Designing a minibinder against a putative cysteine synthase

How can a small helical protein grip a surface where greasy side chains, polar backbone groups and charges lie side by side? Covering nonpolar surface is usually favorable, but a polar group that loses its water needs a new partner. This is the problem posed by a site on the putative cysteine synthase of Sinorhizobium fredii.

Target sequence: MLHTTVTQLIGQTPVMSIDVPGRNATLVLKIEKNNPGGSMKDRMARSMVIAALQDGRLPPGGTIVESSSGNTGTGLALAALEFGLRFIAVVDHHAAPDKIRMMRALGAEIRYVEGDFREDEVAVVERQRLAAQLGAQLPGALFMNQSDNPANPEGYTGLVDELVAQLPDGIDAFVGCVGTGGSMTGISQRLKRNNPAVRTIAVEPAGSIVFGKPGHPYYQSGTGTPAGDEVGKVLDYGCIDEGVQVTDTQAFETARYIARRKGLLVGGSTGGAIYKALEFIGAGKLTGTVVTTVADGGEKYLGTIFDEEWMAKRRLLDPAIAAQLDGWLFGKARAA

Starting binder, 116 residues: SPEELFRQAYKYLLMGRFEEALKRLEEVVKENPDHPRALYNIAIVHFWQGNTEKSIETFERAIEVDPSNVLYWAWLAFLLYRTGRPEEARKVLEEGLQRFPESERLKELLERLKKE

Predicted starting complex, target first:
Amino acid sequence: MLHTTVTQLIGQTPVMSIDVPGRNATLVLKIEKNNPGGSMKDRMARSMVIAALQDGRLPPGGTIVESSSGNTGTGLALAALEFGLRFIAVVDHHAAPDKIRMMRALGAEIRYVEGDFREDEVAVVERQRLAAQLGAQLPGALFMNQSDNPANPEGYTGLVDELVAQLPDGIDAFVGCVGTGGSMTGISQRLKRNNPAVRTIAVEPAGSIVFGKPGHPYYQSGTGTPAGDEVGKVLDYGCIDEGVQVTDTQAFETARYIARRKGLLVGGSTGGAIYKALEFIGAGKLTGTVVTTVADGGEKYLGTIFDEEWMAKRRLLDPAIAAQLDGWLFGKARAA
Amino acid sequence: SPEELFRQAYKYLLMGRFEEALKRLEEVVKENPDHPRALYNIAIVHFWQGNTEKSIETFERAIEVDPSNVLYWAWLAFLLYRTGRPEEARKVLEEGLQRFPESERLKELLERLKKE
């Protein structure tokens, strides 16, 4: 199909399988890094902007505001270009310079929160406060507010329709990362509407507070809810059968493993989801078709996850992870 | 009912399934060719599909049917400007401001045109 706009390239992403025949399972990767903004967040960014334009909250030529220096910011920058809007990205001084440059290249206006923050301090509350203030005070502006915007999870229903068409023999489980809860909620609700028996497993970083565990720092980006922040209001716990944690080491070593064994550069949150999916398959807890998403690409993490010195300095290297993954992928299931 | 059709269209819009959204909206127009809400949403979907001339024509029709909705004027002016027709956009905004002299939305658009 010949498309005429960038946002028309969002979705229709391919799937890739990894057979685990000794475990009676197939792990299916939905390749969301292939979206034009490089992540699955393009779907929700388009959805949130469309909803606001359709119902008149956002005028033509208006301004969208959001607290993000990551994948949501990139998706909103693309949507703003497409729909003729201004985009103000509210960031703090901990934002990676290349992420800022990317948003600027797509026409975003950058606003930094003011104040003295320590290097290890994340100014999430201050970014959200400023984004809400700009949305309320600037004429024709609207704070998208992804964590409390029902158009966020609704933007992922098309992903499920694609999966159902791509996997006609059915889907037995979905293992997904949880950040705001938008994709986990939108995907899980739609999957369960199609098949109530589908298993849905939410993966958060160890140190994330989504499922009530104690908070502590973690390096996984674009996923989890850190201590001091609120769990996204869009998260529907009712559509999640199980919440589990994955360590940075487990996530990042898995991303490195998949790159070396499959030639697929995935982000850290994807590494975490793959690790937990394979752990459940290896333990005999999941069989059949197990789906996860490649939420973004490893190209964004060449200076971190895929940098030996960066990993070693943070004590994140563990060769035992590769051995575990080999055992799950190539070992035989134990006799029941 | 038109409410059910709009709800269905809205769900399709959020998924980027614009052809399915249009089908629901066109069913409304089949029964009432001058339905202003349906015309508005059809025009918006044509804009999002890159069918700019069709979008402009449909907003013009929506204004003929219901000149009291400031959003139709704002959209038409925006689309005219975006497609290289700034003098037509200015005329639309000036006429709109005669009807809606307190519209901040129209004032903002007119101000942007003056800066070009």

All structures and outcomes here are computed by structure prediction, and no binding has been measured. Each trial alters the baseline, meaning the best design so far. Target residues are always labelled as such, and all others belong to the binder.

Q: In trial 1, what does L13F+I44L do, in helices 1 and 3?

A: It comes out slightly behind in the prediction and is dropped. L13 grazes target I50 and Q54, whereas the larger F13 rests against target Q54 alone. I44 has no steady contact, while L44 just reaches target L53 and Q54. These contacts do not explain the setback.

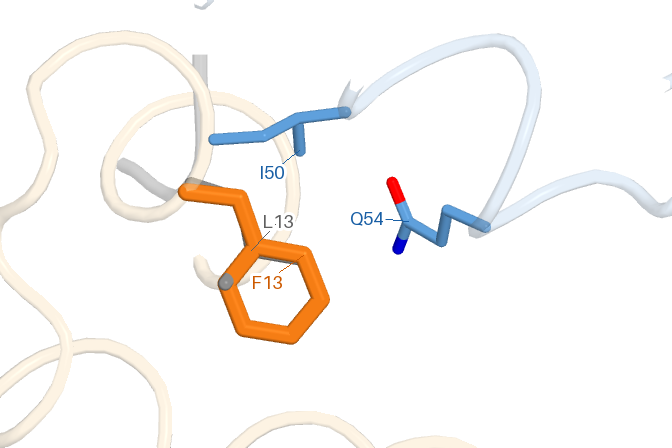
L13F near target I50 and Q54, with the old side chain gray, the new one orange and target residues blue. The close-ups each come from a single predicted structure, whose polar contacts are dashed; the text follows the consensus of the predictions, so the two can differ.

Q: Trial 2 pairs I44L with a helix 5 substitution. How does I44L+A74G fare?

A: It is predicted to bind more tightly and becomes the baseline. L44 again brushes target L53 and Q54, and losing the methyl at 74 loosens contact with target P60. Elsewhere, the Q49 backbone gains a hydrogen bond to target T4. Leucine's different branching may suit this spot, though neither substitution is tested alone.

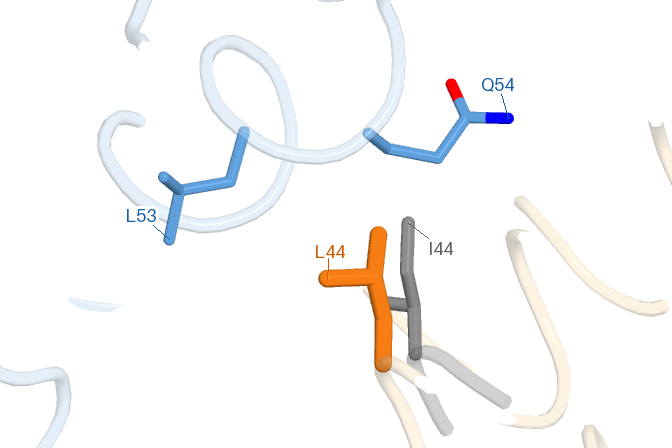
I44L beside target L53 and Q54.

Q: What follows from R7L+G74A, in helices 1 and 5, in trial 3?

A: The prediction is essentially unchanged, so the baseline stays. Neither arginine nor leucine at 7 holds a target contact. A74 settles against target P60 again, but L14 loses target S47 and F47 loses target F83, so gains and losses may cancel.

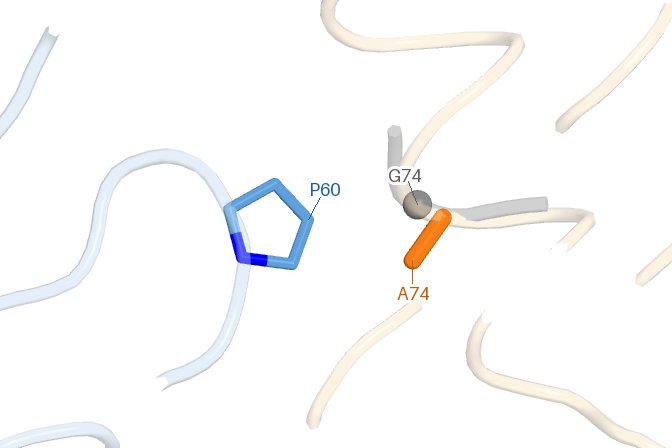
G74A beside target P60.

Q: Trial 4 changes the same helices with M15L+G74A. What happens?

A: This pair comes out slightly ahead in the prediction and is kept. L15 retains the hydrogen bond from its backbone to target R46, and lies against target G155 and G158 where methionine meets target T157 and G158. A74 regains target P60, and K11 leans on target E154. The small gain could come from either substitution.

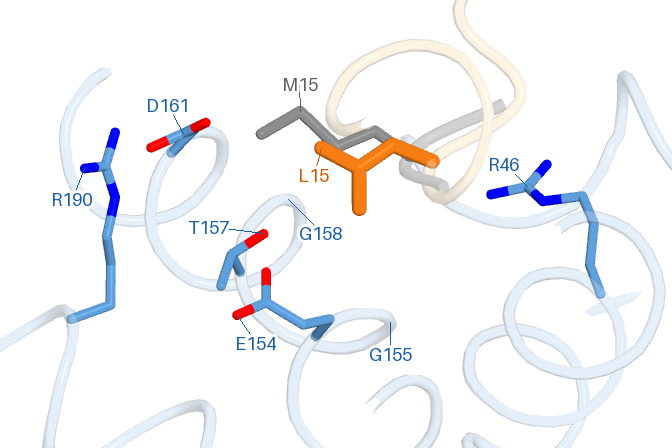
M15L among target R46, G155, T157 and G158.

Q: How does L15M+R82Q, in helices 1 and 5, compare in trial 5?

A: It is about level in the prediction and is not adopted. M15 trades target G155 for target T157. The shorter, neutral Q82 gives up arginine's faint contact with target E82 and G84, which apparently matters little here.

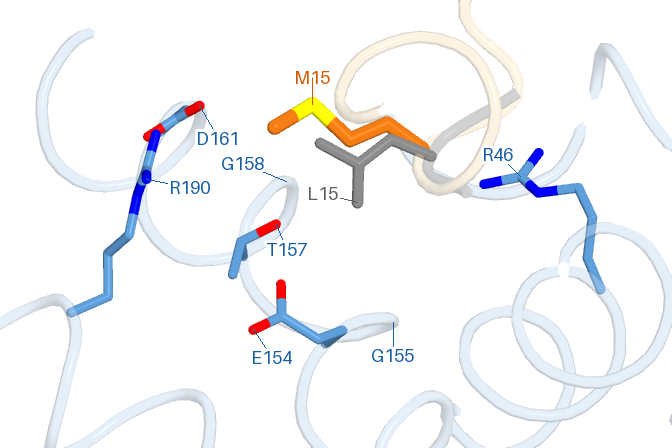
L15M with target R46, G155, T157 and G158.

Q: Trial 6 adds a charge to helix 5 through L15M+L71R. What is the result?

A: Predicted binding is tighter, and both substitutions are carried forward. L71 lies against target G56 and P59, while R71 keeps target G56 and hydrogen bonds to the backbone of target D55. M15 returns to target T157. Since L15M also appears in the neutral trial 5, arginine's donation to a backbone carbonyl is the likelier cause.

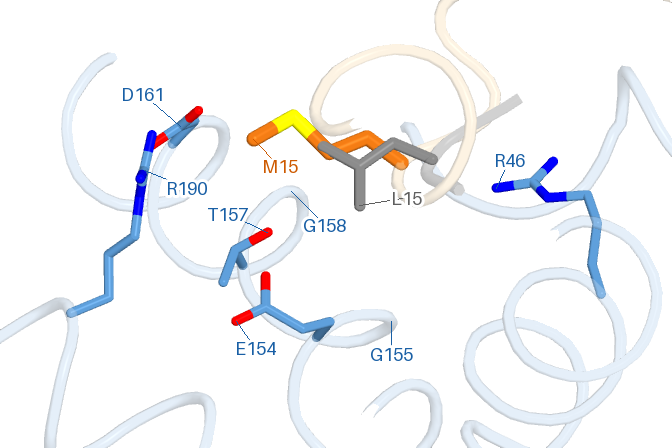
L15M near target R46, T157 and G158.

Q: In trial 7, what comes of changing two aromatics in helix 5, W75M+F78Y?

A: The design is predicted to bind far more weakly and is discarded. W75 spans target L53 and P60, but M75 reaches only the proline. Y78 keeps phenylalanine's contact with target P60 and G61 and hydrogen bonds to the backbone of target G84. R17 also loses its salt bridge to target D161. Removing the broad indole, burying a hydroxyl, or both may be responsible.

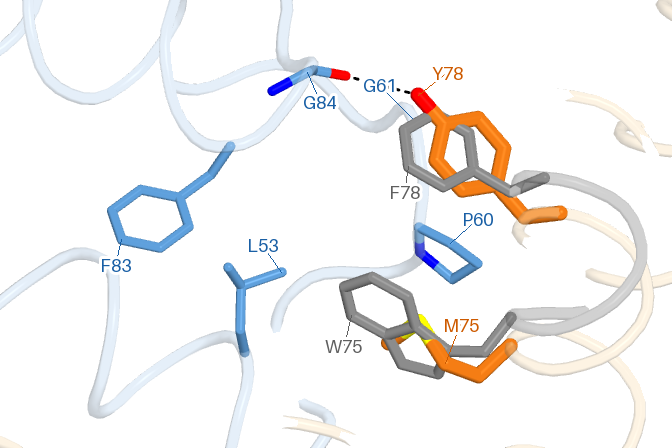
W75M+F78Y with target L53, P60, G61 and G84.

Q: Trial 8 removes arginines from helices 1 and 5. Where does R7Q+R71L land?

A: It falls behind in the prediction, and the baseline stands. Position 7 still has no steady contact. L71 cannot make arginine's hydrogen bond to target D55 and only skims target G56 and P60, while R112 loses its bond to the backbone of target G61. These polar losses plausibly contribute.

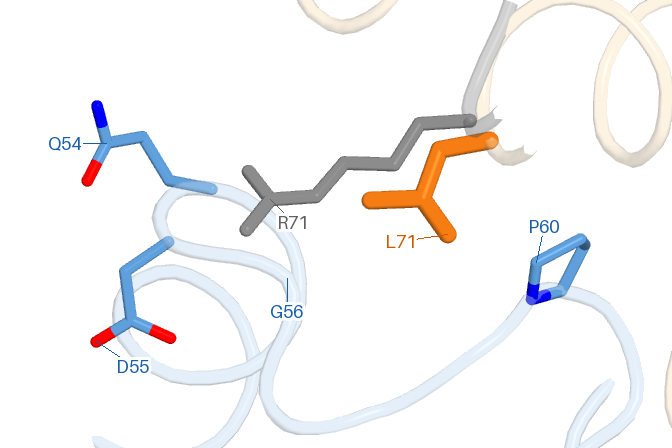
R71L near target D55, G56 and P60.

Q: What about F47M+R71L, in helices 3 and 5, in trial 9?

A: Predicted binding hardly moves, and the pair is not kept. M47 loses the ring's contact with target F83, and L71 again forfeits the bond to target D55. New contacts of K11, L14 and Y40 with target E154, I50 and Q54, respectively, may compensate. R71 therefore seems dispensable in some settings.

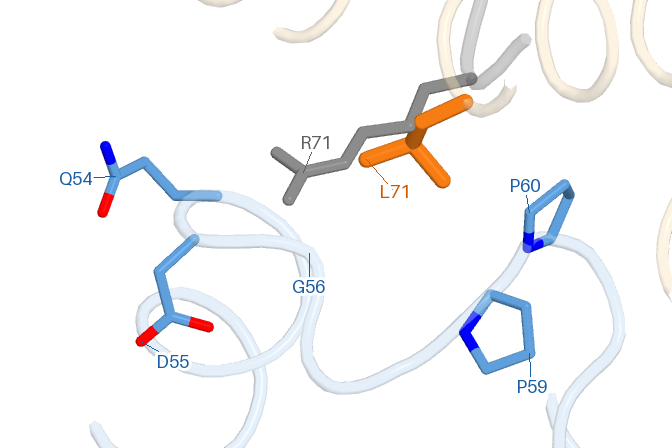
R71L with target D55, G56, P59 and P60.

Q: Trial 10 enlarges a ring in helix 3. How does Y40W+R71L do?

A: It edges slightly ahead in the prediction and becomes the baseline. Y40 hydrogen bonds to the backbone of target L53, whereas W40 bonds to the backbone of target Q54 and also lies against that residue. L71 loses the bond to target D55. Because neither earlier pair containing R71L helps, tryptophan probably supplies the gain.

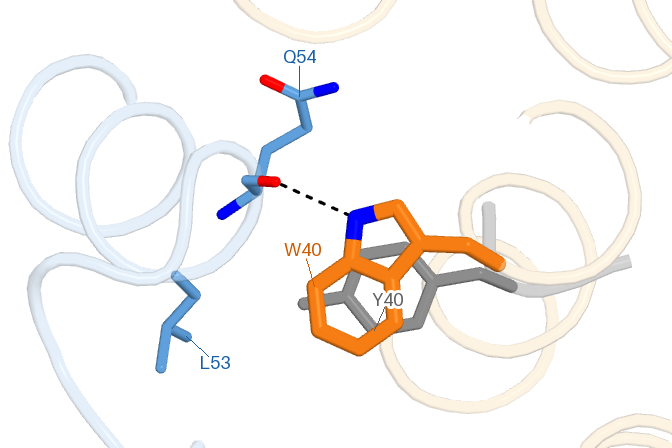
Y40W beside target L53 and Q54.

Q: What do the neighboring helix 3 substitutions W40Y+N41Q do in trial 11?

A: They weaken predicted binding and are set aside. Y40 shifts its hydrogen bond back to target L53. The longer Q41 keeps asparagine's bond to target Q54 and adds close contact with it. L14 gains target I50 but loses target S47 and E154, which may reflect a less favorable seating of helix 1.

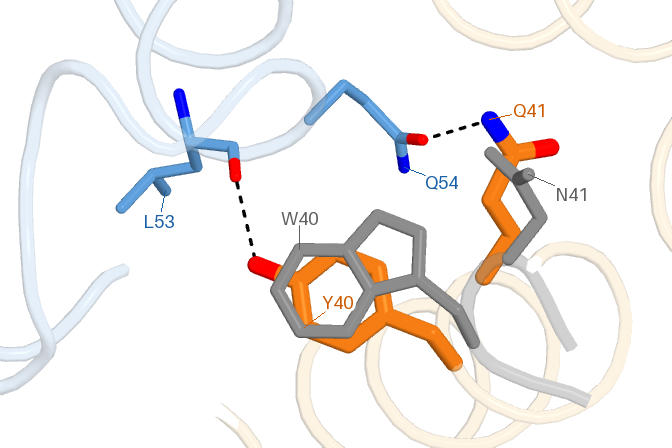
W40Y+N41Q beside target L53 and Q54.

Q: Trial 12 includes charge reversals in helices 4 and 6. How does W40Y+R61E+R90E fare?

A: It comes out behind in the prediction, leaving the baseline in place. Positions 61 and 90 have no steady target contact with either charge. Y40 bonds to target L53 again, and N41 loses its hydrogen bond to target Q54. That loss may matter, but so may the added negative charge.

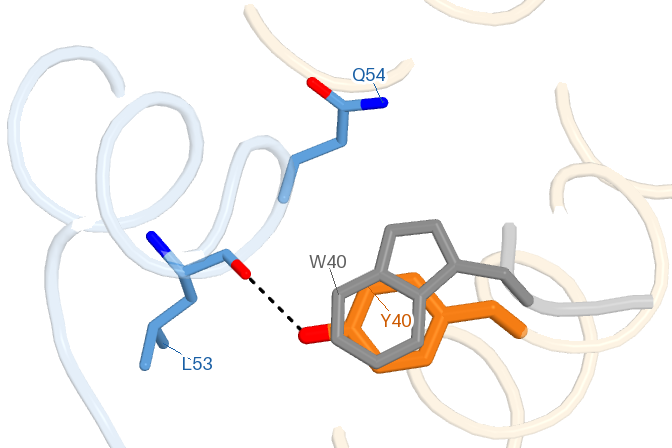
W40Y near target L53 and Q54.

Q: In trial 13, what is the effect of W40Y+L44F, one turn apart in helix 3?

A: Much weaker binding is predicted, and the pair is dropped. F44 presses on target L53 as well as target Q54, which leucine already meets. Y40 makes no hydrogen bond to the target and only grazes those residues. A bulky ring at 44 may crowd tyrosine out of position.

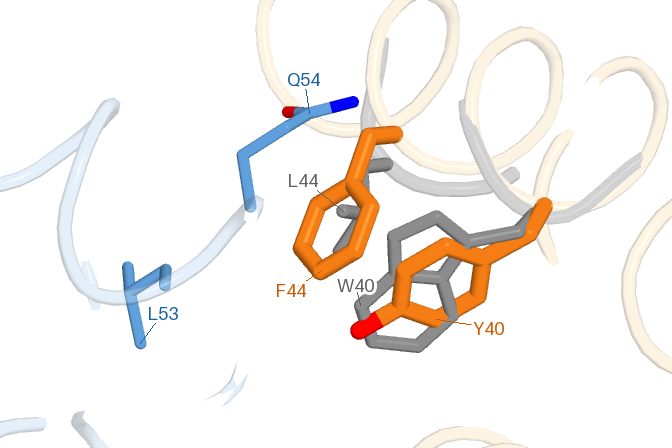
W40Y+L44F with target L53 and Q54.

Q: Trial 14 tries F6L+W40Y, in helices 1 and 3. What happens?

A: The variant is predicted to bind more weakly and is not retained. Position 6 has no steady target contact before or after, and the hydrogen bond from 40 moves from target Q54 to target L53. The recurring losses implicate W40Y, although F6L could also disturb the binder's own fold.

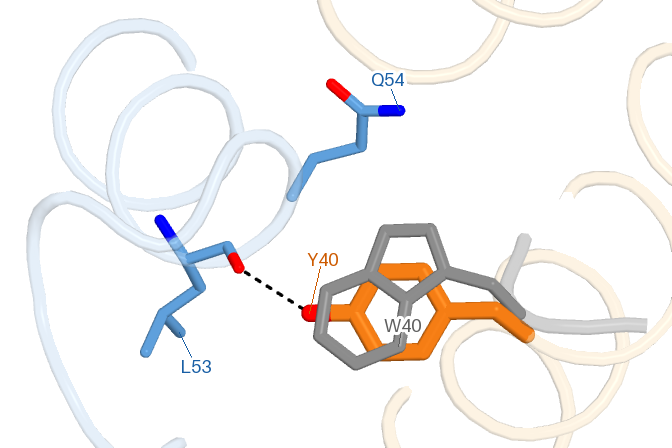
W40Y beside target L53 and Q54.

Q: What does M15R+W48F, in helices 1 and 3, do in trial 15?

A: It comes out ahead in the prediction and becomes the baseline. R15 keeps the backbone bond to target R46 and contact with target G158, and adds a hydrogen bond to target T157 and a salt bridge to target D161. The smaller F48 covers target I50, L53 and F83, as tryptophan does. Arginine's new partners plausibly outweigh repulsion from nearby target R190, though F48 may share the credit.

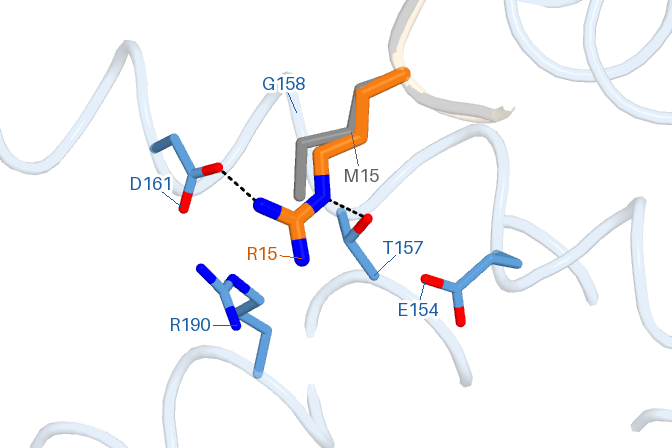
M15R among target T157, G158, D161 and R190.

Q: Trial 16 puts a small amide in helix 3. How does W40N compare?

A: The prediction is about the same, so W40 stays. N40 loses the hydrogen bond to target Q54 and scarcely reaches it, while R105 gains bonds to the backbone of target P60 and G61, perhaps in compensation. Tryptophan's contacts are thus not essential here, and its apparent advantage over tyrosine is unlikely to be size alone.

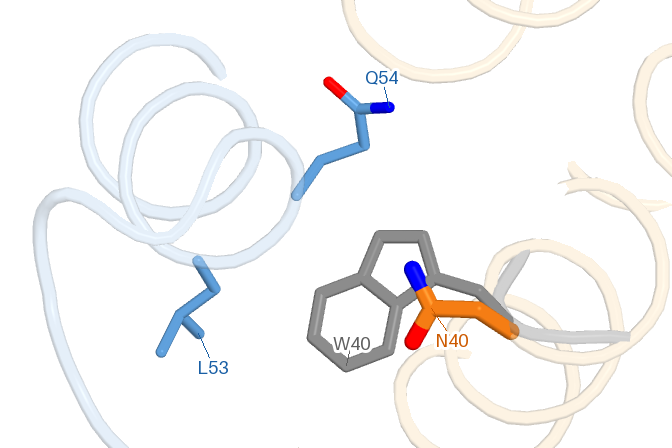
W40N near target L53 and Q54.

The best design overall is that of trial 15. It carries M15R+Y40W+I44L+W48F and is predicted to bind far more tightly than the start, with a confidently modelled interface.

Final sequence: SPEELFRQAYKYLLRGRFEEALKRLEEVVKENPDHPRALWNIALVHFFQGNTEKSIETFERAIEVDPSNVLYWAWLAFLLYRTGRPEEARKVLEEGLQRFPESERLKELLERLKKE

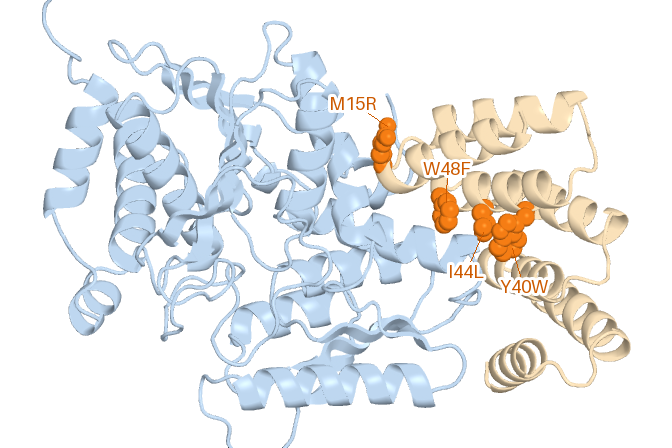
The final complex, with the target pale blue, the binder pale orange and the side chains of M15R+Y40W+I44L+W48F as orange spheres.

The predictions favor nonpolar cover for target I50, L53 and F83, supplied by L13, L14, F18, F47 and F48, with W75 and F78 over the loop around target P60. Near target Q54 they favor leucine at 44, asparagine at 41 and tryptophan at 40, where asparagine does about as well. At 15 they favor arginine, which can reach target T157 and D161. Arginine at 71 appears helpful but optional.

They disfavor replacing W75 and F78 together, and returning to tyrosine at 40, especially alongside phenylalanine at 44. Since nearly all substitutions come in combination, these preferences for individual positions remain inferences.